The starting design was a 117-residue nanobody (VHH) set against a thermonuclease family protein from Candidatus Pelagibacterales. Every structure and every effect on binding described here was computed, not measured.

Target sequence: MKKLTLGLFSFLFIFLINSSPSLSAKRGIYIEGKIKVIDGDTIKIEGTSIRLFGIDTPEKNQICVNKKNESYDCGSISTITLRRYIGRAKIKCRYTEKDRYGRILGTCYFPYDSSKLSLNRYMVHTGHAVAYKRYSKKYLDSEKWAKDNHLGMWQGNFERPEKWRTKYK

Starting binder sequence: QVQLVESGGGLVQAGDSLRLSCAASGRTASTFIMGWFRQAPGKERERVASIYWNDGSADYADSVKGRFTISRDNAKRTLYLQMNTLKPEDTAVYYCAAYDNNGNRYWGQGTQVTVSS

Residues are numbered sequentially along each chain, not by an antibody scheme. The binder's CDR3 loop laid Tyr99 against target Tyr85, while its backbone from Asp100 to Gly103 hydrogen-bonded to target Arg84, Tyr85, Tyr122 and His128. In CDR1, Phe32 rested on the target helix bearing Tyr122, His125 and Thr126, and in CDR2, Asn54 met target Trp145. Binder Ile33, Tyr52 and Asp59, with framework residues Phe37 and Arg47, lined the target loop from Tyr112 to Leu117.

Each variant was made from, and compared with, the parent sequence, meaning the best design up to that point.

## Variant 1: F32Y

The F32Y variant was predicted to bind far less strongly. Binder Phe32 had rested against target Tyr122, His125 and Thr126, but the tyrosine version could not be placed reliably. In this sequence, the added hydroxyl may have been hard to accommodate.

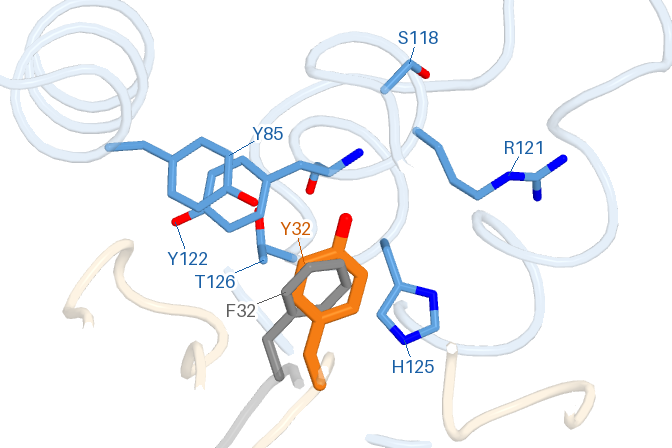
F32Y near target Tyr122, His125 and Thr126, with the old side chain gray, the new one orange and target residues blue. Each close-up shows one of several predicted models, with close polar atoms joined by dashes; the discussion ignores those that don't recur across predictions.

## Variant 2: D59Y

Our model estimated that D59Y diminished binding. Binder Asp59 had hydrogen-bonded to target Ser114 and touched Leu117. The new contacts were uncertain, but a bulky neutral ring was probably a poor replacement for a short carboxylate beside this loop.

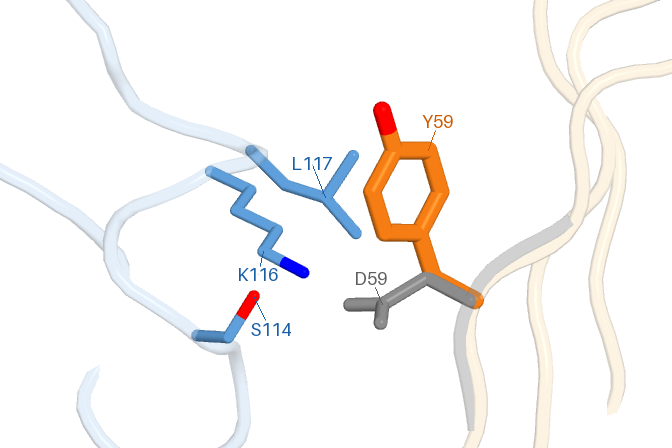
D59Y overlaid on the parent's pose, with target Ser114, Lys116 and Leu117.

## Variant 3: N102G

N102G was expected to weaken the complex with the target. Binder Asn102 had bonded to target Arg84 through its backbone, which glycine could also do in principle. No dependable pose emerged, however, perhaps because glycine made the loop too flexible.

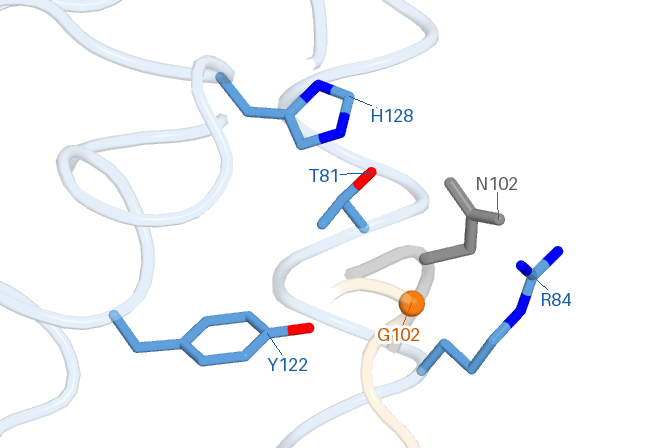
N102G near target Thr81, Arg84, Tyr122 and His128.

## Variant 4: R105L

Next came R105L, and the predicted call was sharply reduced binding. Binder Arg105, in CDR3, had only grazed the target from Arg84 to Arg88, and the leucine variant had no clear placement. Such light contacts did not explain so large a loss.

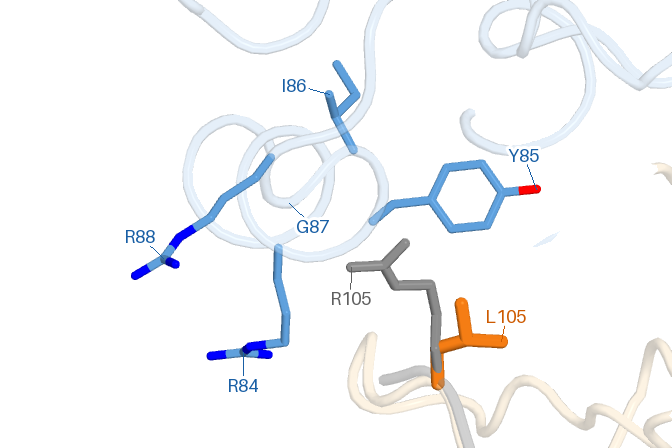
R105L overlaid on the parent's pose, with target Arg84 through Arg88.

## Variant 5: G103D+N104W

As for G103D+N104W, the binder ended up binding far worse in the model. The backbone of binder Gly103 had hydrogen-bonded to target Tyr85 and Tyr122, whereas binder Asn104 hardly reached target Arg84. The variant's position was unresolved. Either larger side chain might have disturbed CDR3's close approach.

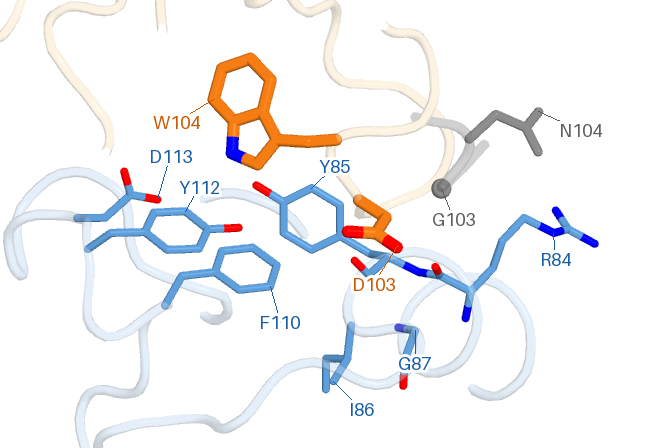
G103D+N104W overlaid on the parent's pose, with target Arg84, Tyr85, Phe110 and Tyr112.

## Variant 6: I33T

When I33T was put into the binder, predicted affinity for the target rose. Binder Ile33 had leaned on target Leu117, which the smaller, more polar threonine only brushed. Elsewhere, binder Tyr52 gained contact with target Lys116, so the benefit may have come from a shift in seating. This variant became the parent sequence.

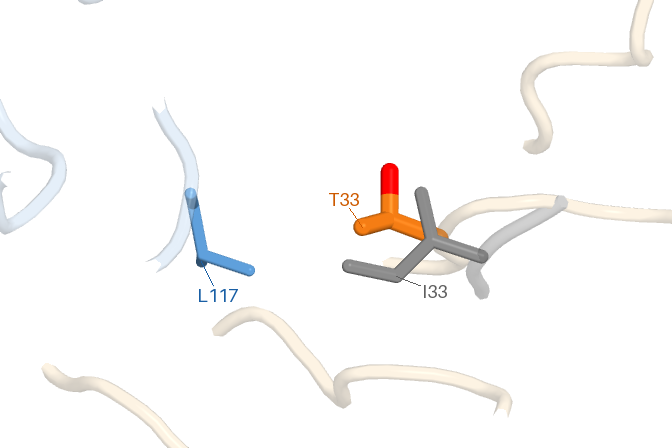
I33T beside target Leu117.

## Variant 7: N101M

The N101M variant was predicted to bind much less strongly. Binder Asn101 had lain against target Thr126 and made a backbone hydrogen bond to His128. Methionine gave no trustworthy pose, suggesting that a long nonpolar side chain fitted this part of CDR3 less well than a compact amide.

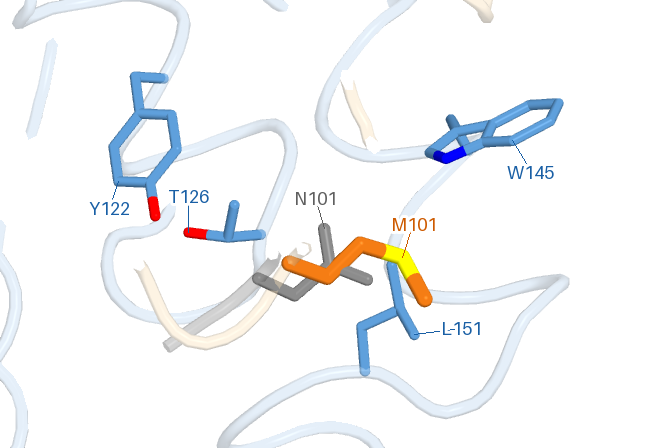
N101M overlaid on the parent's pose, with target Tyr122, Thr126, Trp145 and Leu151.

## Variant 8: F32L

Our model estimated that F32L greatly diminished binding. In the parent sequence, binder Phe32 contacted target Tyr122 and His125, while the leucine variant's contacts could not be assigned. Leucine is hydrophobic too, so the flat aromatic face probably mattered against these two rings.

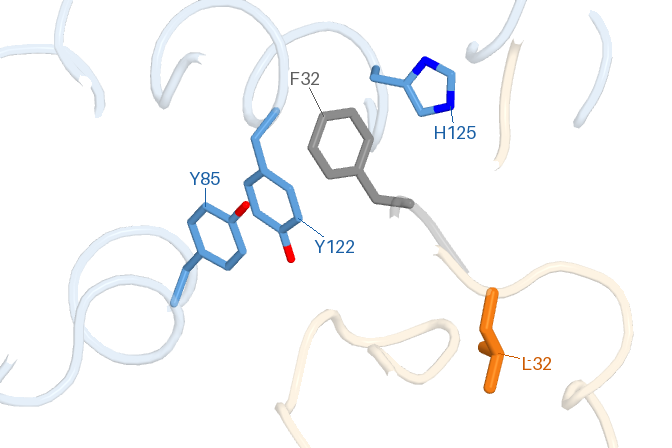
F32L overlaid on the parent's pose, with target Tyr85, Tyr122 and His125.

## Variant 9: F32L+N101H

F32L+N101H was expected to weaken the complex severely. It changed the binder both where it met target Tyr122 and His125 and where it met Thr126 and His128, leaving no reliable arrangement. Since F32L alone had already been very costly, this said little about the histidine.

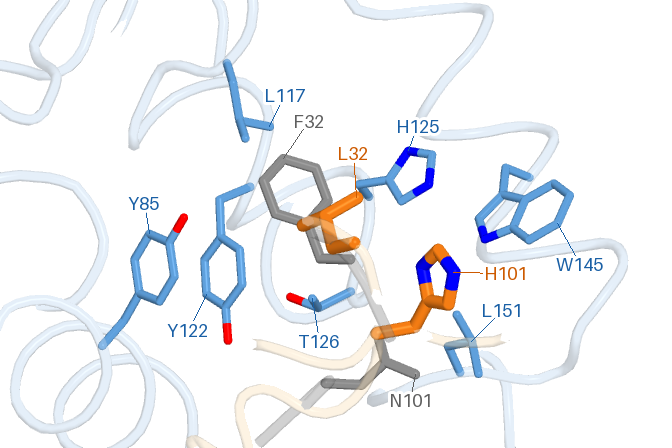
F32L+N101H near target Tyr122, His125, Thr126 and Trp145.

## Variant 10: S50M

For S50M, the predicted call was a steep reduction in binding. Binder Ser50, in CDR2, had sat just within reach of target Asp113 and Leu117. The variant could not be positioned with confidence, and one possible reason is that a space adequate for serine was too tight for methionine.

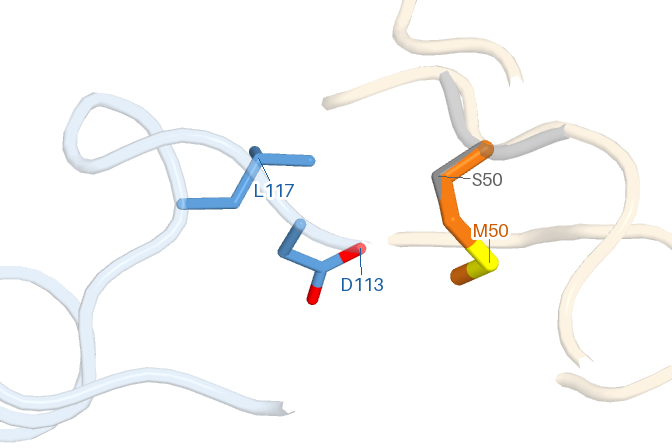
S50M overlaid on the parent's pose, with target Asp113 and Leu117.

## Variant 11: R105L

As for R105L, now tried alongside Thr33, the binder again ended up with far worse predicted binding. Here binder Arg105 had only skimmed target Phe110, and leucine once more left the pose uncertain. The repeat suggested that arginine's charge, reach or hydrogen-bonding capacity mattered more than its contacts showed.

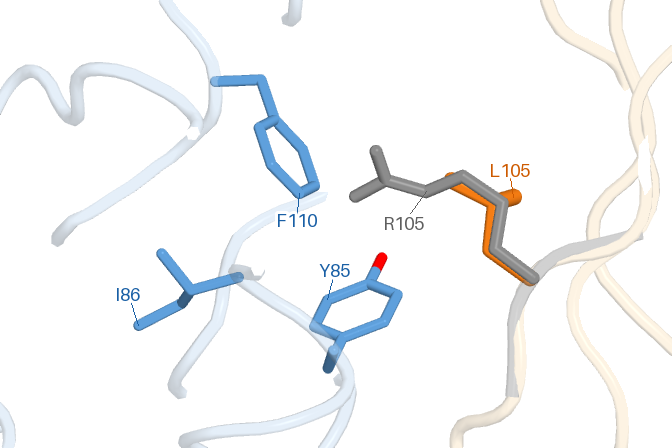
R105L overlaid on the parent's pose, with target Tyr85, Ile86 and Phe110.

## Variant 12: N54S

When N54S was put into the binder, computed affinity rose. Binder Asn54 had pressed against target His125 and Trp145. Serine kept the tryptophan contact and hydrogen-bonded to the histidine, so its shorter polar side chain may have fitted better. Elsewhere, binder Arg105 gained a hydrogen bond to the backbone of target Ile86, and binder Tyr52 lost its packing against target Lys116. The parent sequence now carried I33T+N54S.

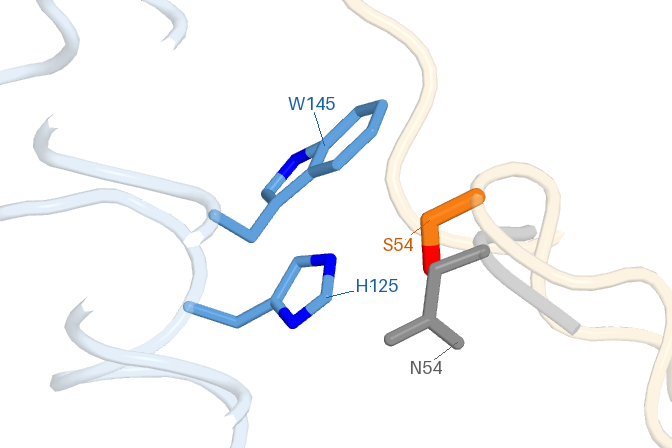
N54S beside target His125 and Trp145.

## Variant 13: F32Y+T33I

The F32Y+T33I variant was predicted to bind more strongly and became the parent sequence. Binder Tyr32 kept the ring contacts with target Tyr122 and His125, and the restored Ile33 again sat firmly against target Leu117.

Nearby contacts shifted too. Binder Asp59 gained a salt bridge with target Lys116. Binder Arg47 exchanged its packing against target Asp113 for contact with Leu117 and a backbone-to-backbone hydrogen bond with Tyr112. Binder Tyr52 lost its bond to the backbone of target Lys116 and its contact with Arg121.

Neither substitution could be credited alone. However, this sequence differed from variant 1 only in having Ser54, so tolerance of Tyr32 apparently depended on binder position 54. Both positions bordered target His125, which might explain the coupling.

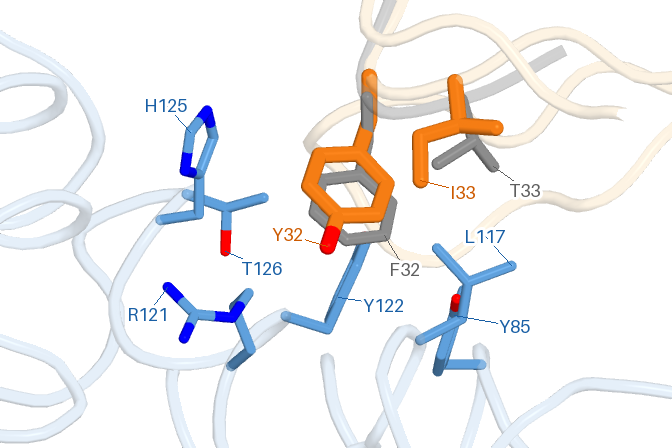
F32Y+T33I near target Leu117, Arg121, Tyr122 and His125.

## Variant 14: I33M+G103W

Our model estimated that I33M+G103W diminished binding drastically. Binder Ile33 had contacted target Leu117, and binder Gly103 had bonded to target Tyr85 and Tyr122. No credible pose remained. Tryptophan plausibly held the CDR3 backbone away from its partners, though methionine may have contributed.

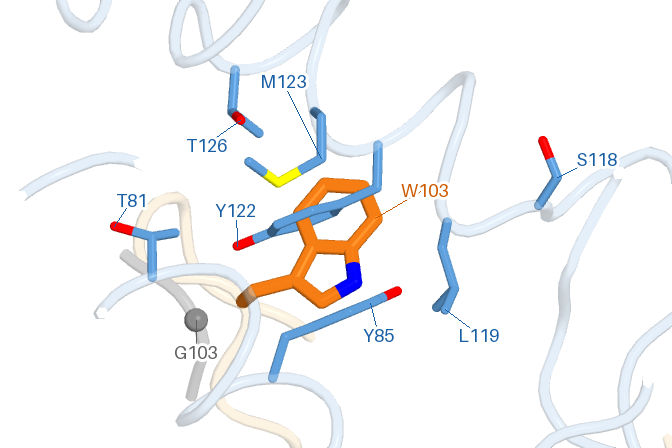
G103W overlaid on the parent's pose, with target Thr81, Tyr85 and Tyr122.

## Variant 15: N101T+G103Q

N101T+G103Q was expected to weaken the complex greatly. The original binder residues had made backbone hydrogen bonds to target His128, Tyr85 and Tyr122, and the new geometry was unclear. Every variant replacing Gly103 had now fared badly, consistent with little room there, although each carried a second substitution.

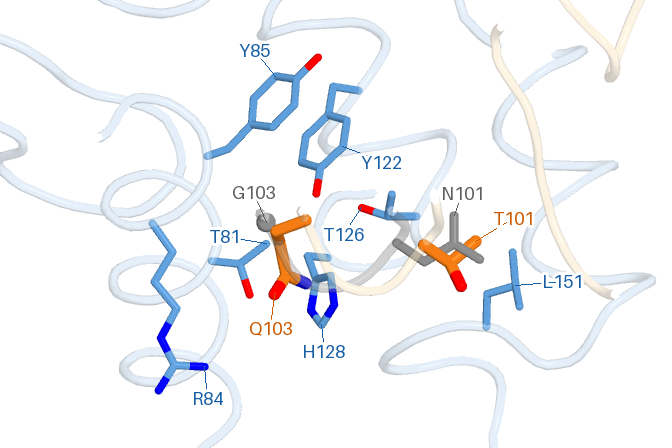
N101T+G103Q near target Tyr85, Tyr122, Thr126 and His128.

## Variant 16: N104W

With N104W on its own, the predicted call was heavily reduced binding. Binder Asn104 had made only glancing contact with target Arg84, and the variant found no convincing placement. The contacts did not explain the loss, but asparagine may have helped shape CDR3.

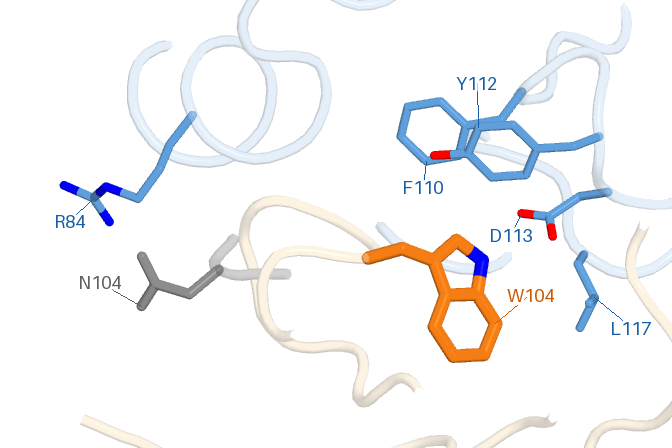
N104W overlaid on the parent's pose, with target Arg84, Phe110 and Tyr112.

## Variant 17: N104D

As for N104D, the modelled binder ended up binding far worse. It too lacked a dependable pose, although only a marginal contact with target Arg84 was directly at stake. Aspartate is about the size of asparagine, so bulk could not account for both results at this position. The loop may have needed the neutral amide itself.

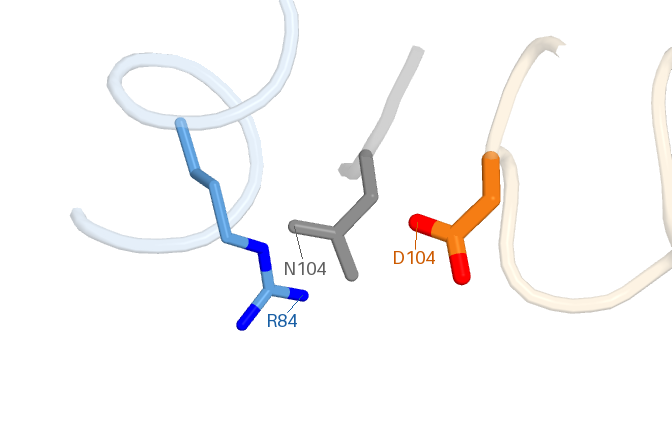
N104D beside target Arg84.

## Variant 18: Y99L

When Y99L was put into the binder, predicted affinity fell sharply. Binder Tyr99 had lain against target Tyr85, and with leucine the complex was poorly defined. A smaller aliphatic side chain probably could not reproduce the contact between two tyrosines.

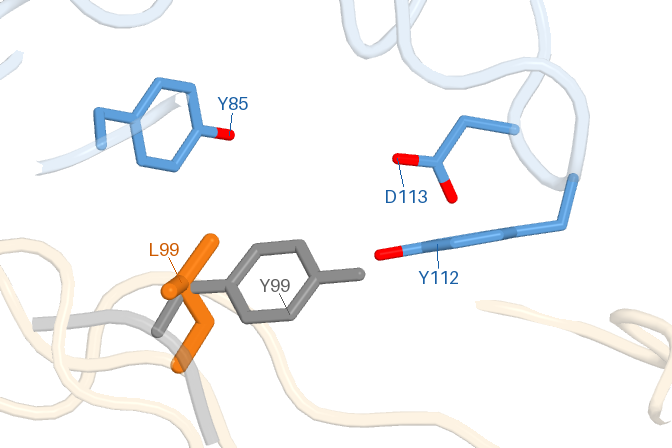
Y99L near target Tyr85, Tyr112 and Asp113.

## The resulting design and its lessons

The best design overall was variant 13, predicted to bind far better than the start. Because position 33 had returned to isoleucine, its net change was F32Y+N54S.

Final binder sequence: QVQLVESGGGLVQAGDSLRLSCAASGRTASTYIMGWFRQAPGKERERVASIYWSDGSADYADSVKGRFTISRDNAKRTLYLQMNTLKPEDTAVYYCAAYDNNGNRYWGQGTQVTVSS

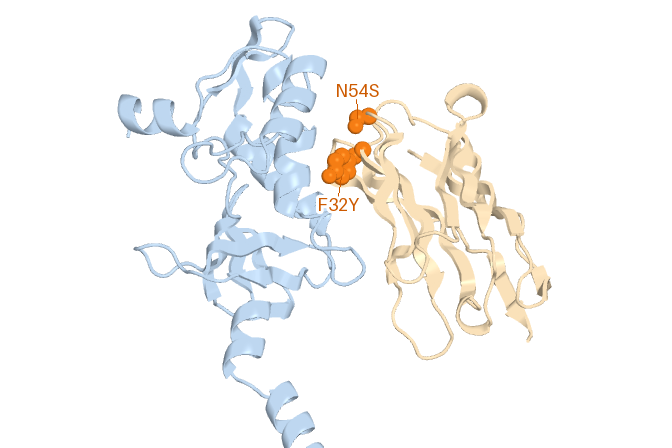
The whole final complex, with the target pale blue, the binder pale orange and the side chains changed by F32Y+N54S as orange spheres.

In this confidently modelled interface, the binder's backbone from Asp100 to Gly103 still bonded to target Arg84, Tyr85, Tyr122 and His128. The predictions favored leaving CDR3 intact, with Tyr99 against target Tyr85, asparagines at 101, 102 and 104, and, on the evidence of paired substitutions only, glycine at 103. They also favored binder Arg105, which finally hydrogen-bonded to target Tyr112 and the backbone of Tyr85 and Ile86.

Along the target's loop, binder Ile33, Arg47 and Tyr52 gathered around target Leu117, binder Phe37 and Trp107 met target Tyr112, and binder Asp59 paired with target Lys116. Here the predictions favored a small residue at binder position 50 and a short acidic one at 59, while 33 accepted isoleucine or threonine.

Against the target's helices, they favored an aromatic ring at binder position 32, facing target Tyr122 and His125, and a small polar serine at 54, beside target Trp145. Tyrosine at 32 did well only together with that serine. They argued against leucine at binder positions 32, 99 and 105, added bulk at 50 and 59, and replacing a CDR3 residue merely because its side chain made little contact with the target.